The surface this nanobody covers is a patch of strands and loops where exposed leucine and isoleucine side chains lie among acidic and basic ones. It belongs to the biotin carboxyl carrier protein subunit of acetyl-CoA carboxylase from Bacteroidota.

Target sequence: MKKKENKLEKLNINYSEYTTRLSSKFKERVSYKPVDKTRLMSFIPGTIIEILIAEGDKVCKGDEILVLEAMKMKNRIKSPVEGLVKSINVELNEKVPKGKVLIEIDLEA

Starting nanobody (VHH): DVQLQASGGGSVQAGGSLRLSCVASQNISSFYSMGWYRQVPGSQRERVALISRTLTSYAGSVEGRFTISRDNAKNSIYLQMNNLKPEDSAVYYCRAIKGVSYWGQGTQVTVSS

Folding the sequences together gives this model.
């Protein structure tokens, strides 16, 4: 049991790190162009099995926001930025394709 | 409609403990998640603890001191708050999420040094 949790945590950290790097790079470009809101997209197809936030929530970088189950692995999706949850574009138990915008975050709190 | 009733707040000396309770008007197993948030005047509500079917999560400032738990038979969640500090003083709110967010009324926690 504890080994399974450690394995899932390790995989979750990898997804979080990747998402974080993309967000930082994207934010840098926005400082010279029209503002694009942060949109958290799925990196893989899967099923939304947990939703831990609601619209209007203030989130910090690293906060768990939802869990995506893909290929029998539970992926904890964490916020890559600090901001307010503008919209939640998914429902519990929804099957989502790669690239679906799951959550939109407004960077101005 | 979902109603949440929070209780268990009060005044305590630093280092003390309190246990908050939140009773829902319907079966809590149907919610996506539940949790506790807190607010001091002039600030936005901040997350304290969340509980869902597969996980619990805590704000860093309370990890190791607070424990969230769930009792489906009583349609309740609880927040055991140990080693309380003055900075934990706030109005604490119970929350449930099922498509939208439902909030209970607050319960005041005051920790004196």

Residues are numbered sequentially along each chain, not by an antibody scheme. However plausible they look, the structures and binding effects described here are computed, not measured.

In the starting model, the binder's CDR2 lays L50 and L55 against target L52, with hydrogen bonds from S52 and T54 to target E50 and from S57 to target E64. Y32 in CDR1 and I97 in CDR3 add nonpolar contacts, while binder R47 and R95 form salt bridges. Each design is made from, and compared with, the best so far: the incumbent.

## Design 1: R53→A

R53→A in CDR2 is predicted to be neutral. The arginine only grazes target E50, as does the alanine, so the long, charged side chain appears to contribute little. Binder L50 loses its contact with target L52 at no evident cost. The starting design remains the incumbent.

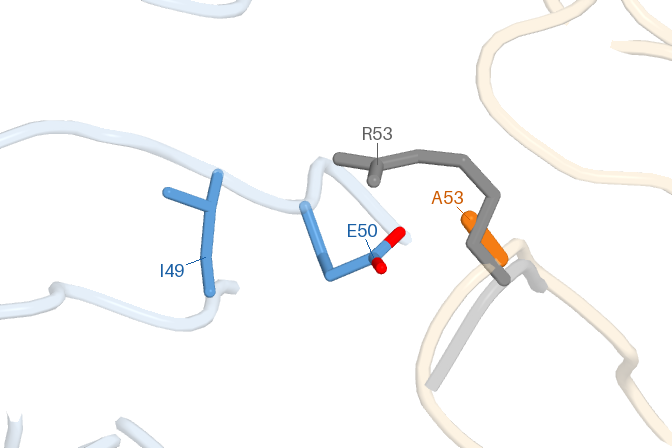
R53→A near target I49 and E50, with the old side chain gray, the new one orange and target residues blue. In every panel, a dashed line is a polar contact in that particular model; the description keeps to bonds found in a majority of the models.

## Design 2: S52→Y

With S52→Y in CDR2, computed binding goes down. The serine makes a hydrogen bond to target E50, whereas the tyrosine variant cannot be placed reliably on the target. Tyrosine also has a hydroxyl, but at the end of a large ring that probably does not fit here.

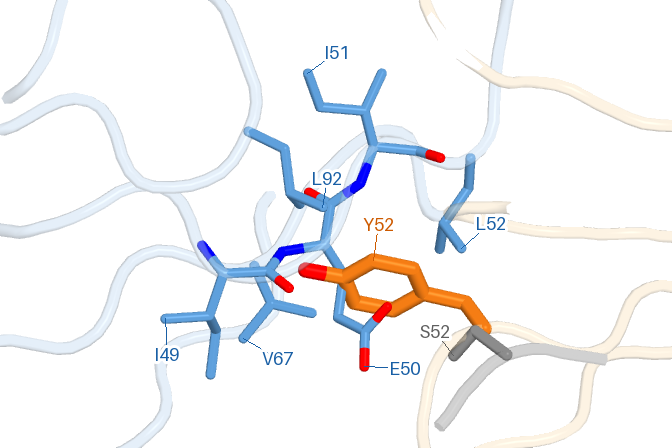
S52→Y laid onto the earlier pose, near target E50, I51, L52 and V67.

## Design 3: Y32→M/T54→Y/R95→T

Y32→M/T54→Y/R95→T, one mutation in each CDR, is predicted to be deleterious. In the incumbent, Y32 rests against target I51 and L92, T54 hydrogen-bonds to target E50 and touches target K74, and R95 pairs with target D57. The variant has no dependable binding arrangement. Lost polar contacts are a plausible cause, but no single mutation can be blamed.

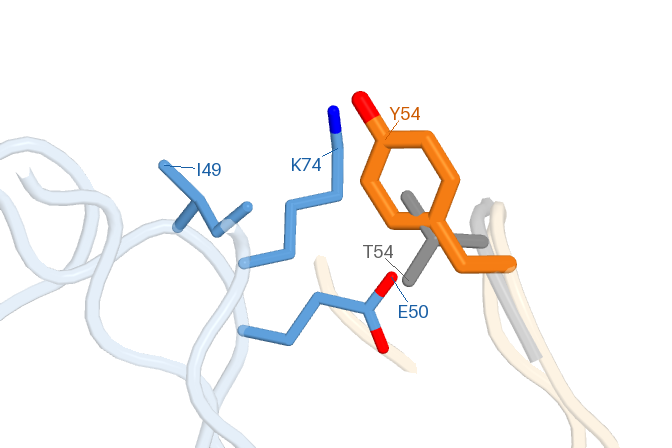
T54→Y beside target I49, E50 and K74.

## Design 4: L50→V

L50→V in CDR2 is predicted to be harmless. Leucine and valine both sit against target L52, which suggests that a shorter branched hydrocarbon can serve this nonpolar contact. With nothing gained, the incumbent keeps its leucine.

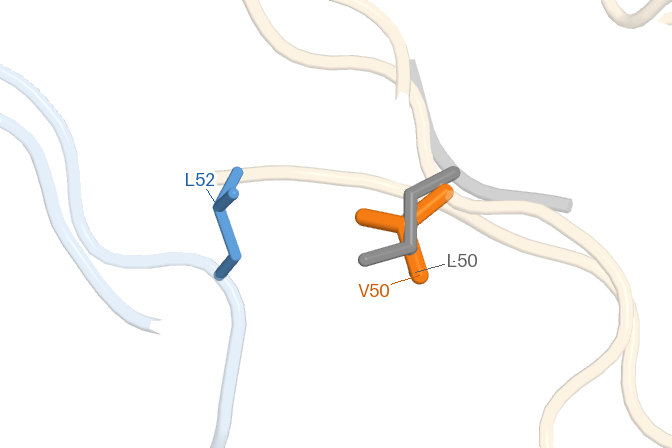
L50→V next to target L52.

## Design 5: Y32→E/L55→P/I97→V

Computed binding drops with Y32→E/L55→P/I97→V. All three original residues make nonpolar contacts: Y32 with target I51 and L92, L55 with target L52 and R76, and I97 with target I53. The variant finds no convincing position. Proline might distort CDR2 by restricting its backbone, though this design cannot separate that from the other changes.

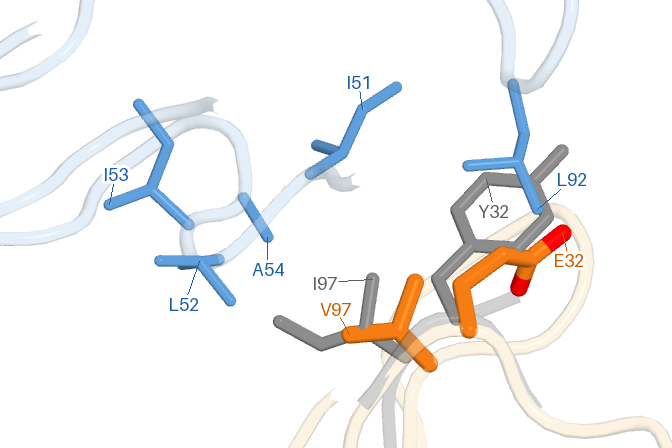
Y32→E and I97→V laid onto the earlier pose, near target I51, I53 and L92.

## Design 6: S33→F

S33→F in CDR1 sends computed binding sharply up. The small, polar serine only skims target I51 and L52, while phenylalanine presses against that leucine. The ring probably helps bury a hydrophobic side chain that binder L50 and L55 already contact. Although binder I97 loses touch with target I53, this design becomes the incumbent.

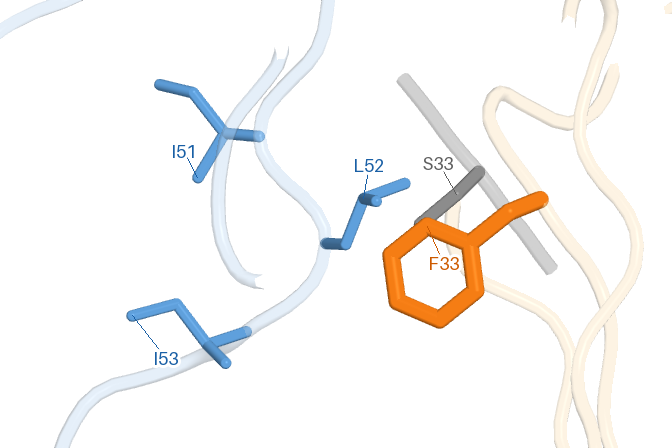
S33→F beside target I51, L52 and I53.

## Design 7: Y32→E/T56→I/V100→T

The combination Y32→E/T56→I/V100→T is predicted to be beneficial. In CDR1, position 32 trades its contact with target L92 for a faint one with target E50. Position 56 in CDR2 just brushes target R76 before and after, and position 100 in CDR3 has no lasting contact either way. These contacts do not explain the gain, and all three mutations carry forward together.

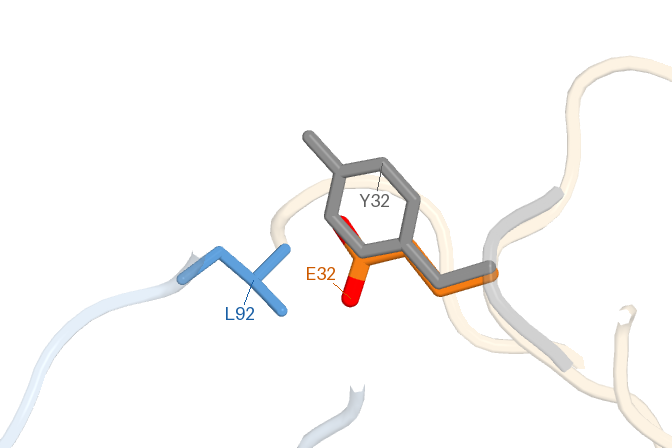
Y32→E near target L92.

## Design 8: F33→W

F33→W leaves computed binding about level. Tryptophan keeps the contact with target L52 and adds a hydrogen bond to the backbone of target I51. Losses elsewhere may offset this: binder E46 gives up a salt bridge with target K58, and binder T54 its backbone hydrogen bond to target E50. Phenylalanine stays.

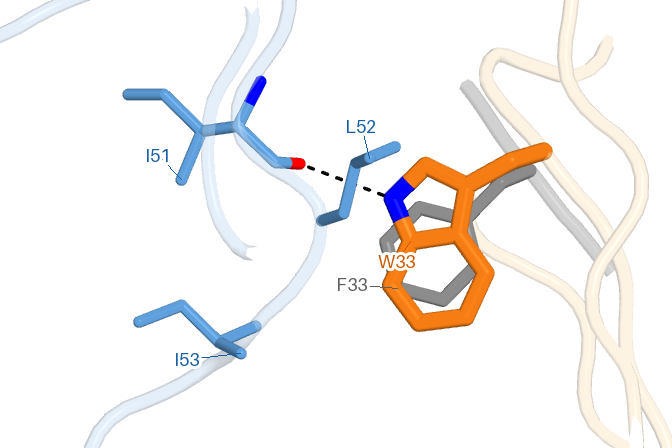
F33→W alongside target I51, L52 and I53.

## Design 9: E32→Y/F33→S/T100→V

Restoring three starting residues, E32→Y/F33→S/T100→V, is predicted to be strongly harmful. Y32 regains target L92, but S33 hardly reaches target L52, and position 100 still has no steady partner. Binder Q44 gains contact with target K58, while binder S57 fits less closely against target E64. Losing the ring at 33 is the likeliest cause, since design 6 isolates that position.

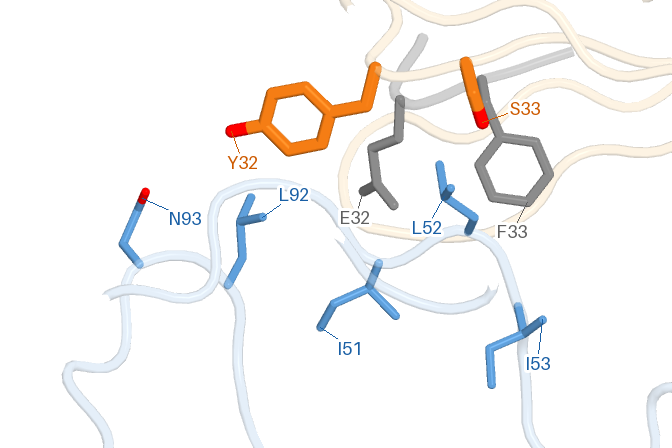
F33→S and E32→Y near target I51, L52, I53 and L92.

## Design 10: S52→T/R53→L/R95→I

With S52→T/R53→L/R95→I, computed binding falls steeply. The incumbent hydrogen-bonds to target E50 through S52 and the backbone of R53, and its R95 forms a salt bridge with target D57. The variant cannot be docked with confidence. More hydrophobic side chains probably suit these acidic partners poorly, though each mutation's share is unknown.

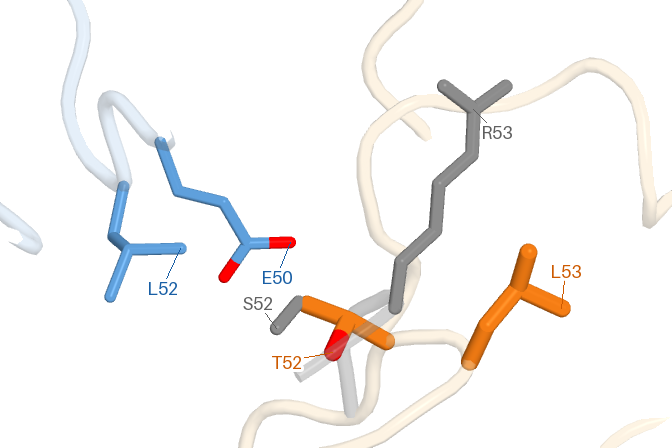
S52→T and R53→L laid onto the earlier pose, by target E50 and L52.

## Design 11: I56→G

I56→G is predicted to be highly deleterious. The isoleucine makes only glancing contact with target R76, yet the glycine variant has no reliable placement, so direct contacts do not account for the result. Threonine and isoleucine both branch close to the backbone and may steady CDR2 in a way flexible glycine cannot.

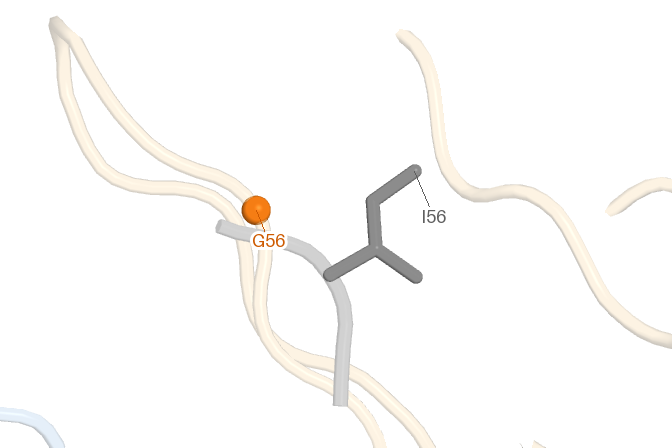
I56→G, with no target residue close enough to be drawn.

## Design 12: S57→N

Computed binding goes far down with S57→N. Serine both nestles against target E64 and hydrogen-bonds to it. Asparagine keeps the touch without the bond, and the salt bridge from binder E46 to target K58 also disappears. The larger amide may fit poorly and shift the binder.

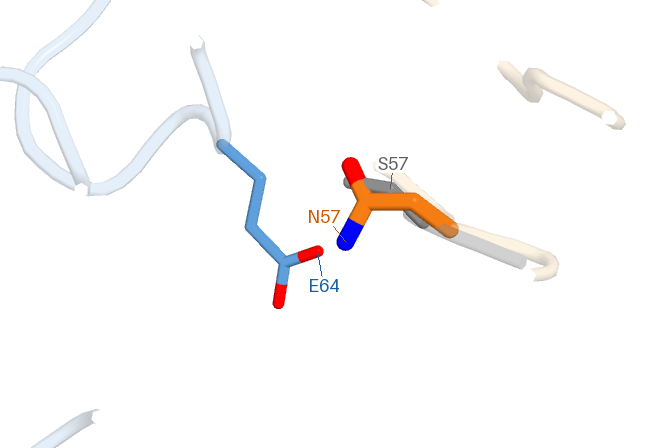
S57→N next to target E64.

## Design 13: L50→M

L50→M is predicted to be very harmful. Methionine still meets target L52, but binder L55 loses that leucine and binder S57 sits less snugly against target E64. New contacts from binder E32, Q44 and I97 to target L92, K58 and I53, respectively, do not compensate. The longer, unbranched chain may unsettle the fit of CDR2.

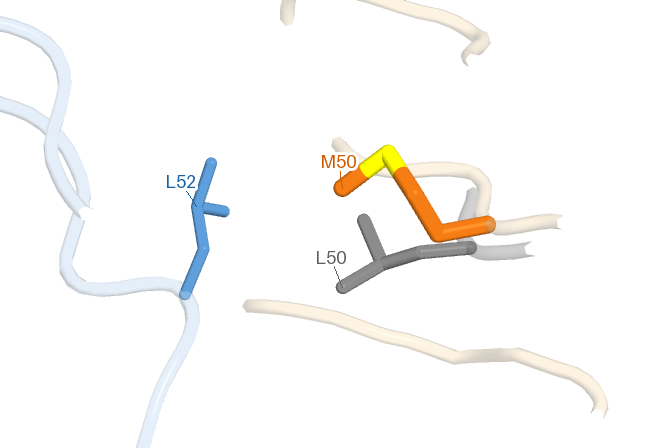
L50→M beside target L52.

## Design 14: I97→F

With I97→F in CDR3, computed binding goes up. In the incumbent, the isoleucine has no persistent target contact. Phenylalanine lightly reaches target A54, and framework Q44 gains contact with target K58. The ring may help seat the binder, though such slight contact is a thin explanation. This design becomes the incumbent.

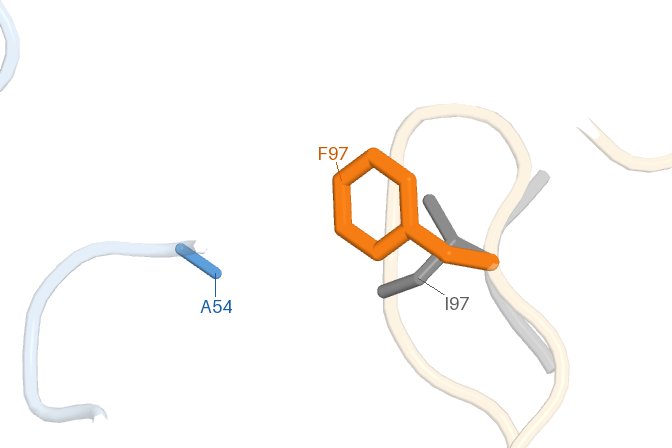
I97→F near target A54.

## Design 15: S52→Y

On the new incumbent, S52→Y is predicted to be strongly deleterious. As in design 2, replacing the serine that bonds to target E50 leaves no trustworthy model of the complex. The intervening mutations do not seem to have made room for a ring.

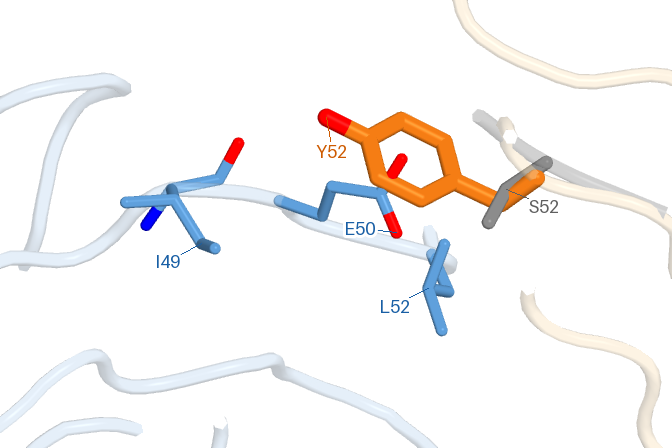
S52→Y laid onto the earlier pose, near target I49, E50 and L52.

## Design 16: S57→G

S57→G is predicted to be neutral. Glycine gives up serine's hydrogen bond and scarcely contacts target E64. Perhaps in compensation, binder R47 forms a salt bridge with that glutamate and binder I56 gains a backbone hydrogen bond to target R76. Asparagine's trouble thus looks more like size than a missing bond. Serine is retained.

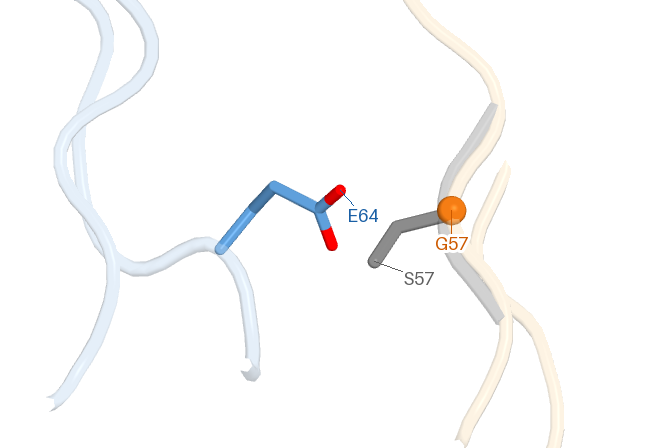
S57→G beside target E64.

## Design 17: F33→L/L50→F/I56→F

F33→L/L50→F/I56→F takes computed binding sharply down. F33 and L50 both lie against target L52 in the incumbent, and I56 grazes target R76. The variant settles into no clear position. Exchanging ring and branched chain around the target leucine may spoil the shape match despite keeping it hydrophobic, but the mutation at 56 could also contribute.

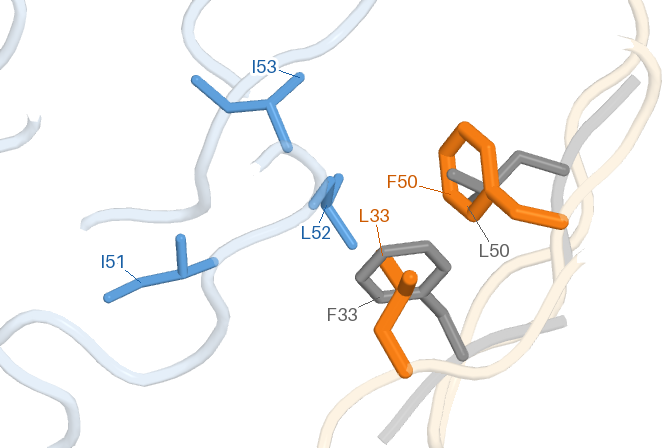
F33→L and L50→F by target I51, L52 and I53.

## Design 18: L55→W

L55→W in CDR2 is predicted to be severely harmful. Leucine fits against target L52 and R76, whereas the tryptophan variant has no credible placement. The broad indole ring is probably too large for that space.

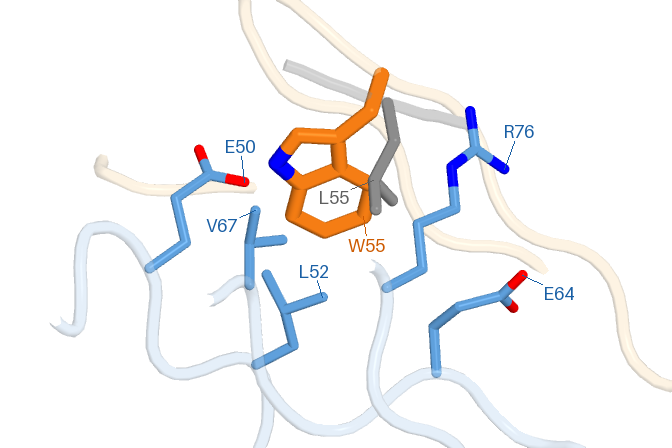
L55→W laid onto the earlier pose, near target L52, E64, V67 and R76.

## Design 19: S57→K

Computed binding drops heavily with S57→K. Lysine could in principle replace serine's hydrogen bond to target E64 with a salt bridge, but no reliable complex emerges. Together with asparagine and glycine, this suggests that small size matters more here than complementary charge.

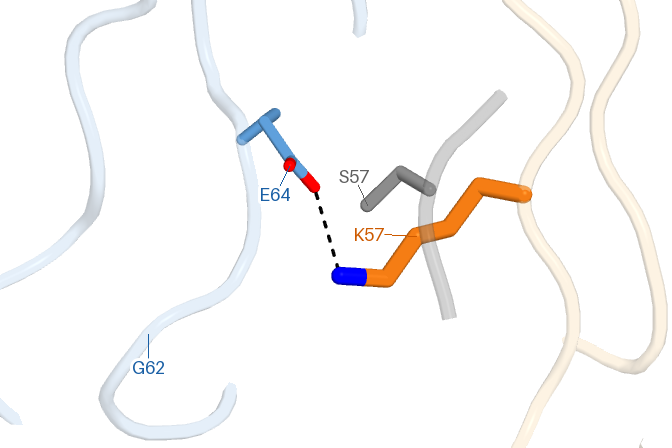
S57→K near target G62 and E64.

## What the target wants

The best design overall is design 14, which carries Y32→E/S33→F/T56→I/I97→F/V100→T. Its computed binding is far above the start's, and its interface is modelled with confidence.

Final sequence: DVQLQASGGGSVQAGGSLRLSCVASQNISSFEFMGWYRQVPGSQRERVALISRTLISYAGSVEGRFTISRDNAKNSIYLQMNNLKPEDSAVYYCRAFKGTSYWGQGTQVTVSS

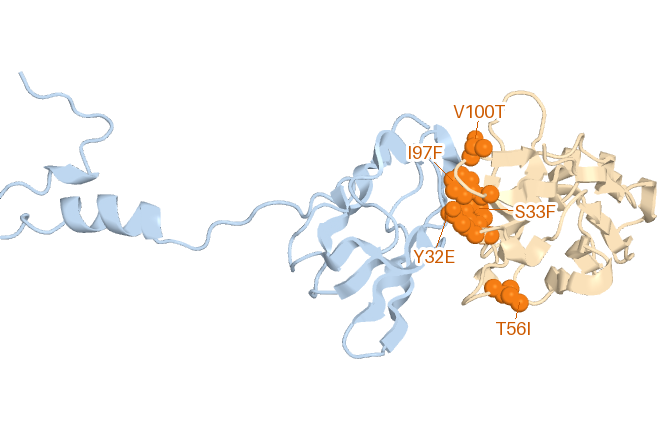
The final complex, with the target pale blue, the binder pale orange and side chains that differ from the start as orange spheres.

The predictions favor a well-fitted hydrophobic cluster around target L52. That means an aromatic residue at binder position 33, either phenylalanine or tryptophan, with leucine at 50 and 55. Valine at 50 is tolerated in the starting design, but methionine there and tryptophan at 55 are disfavored.

Beside this cluster, they favor compact residues facing the target's glutamates: binder S52 and T54 at target E50, and serine or glycine at binder 57 by target E64. Tyrosine at 52 and asparagine or lysine at 57 are predicted to be harmful, probably through crowding.

The final model also has salt bridges from binder R95 to target D57 and from binder E46 to target K58, plus framework contacts from Q44 and R47, though none of these residues is mutated alone. Lightly contacting positions matter too: the predictions favor phenylalanine over isoleucine at binder 97, and keeping glycine out of binder 56.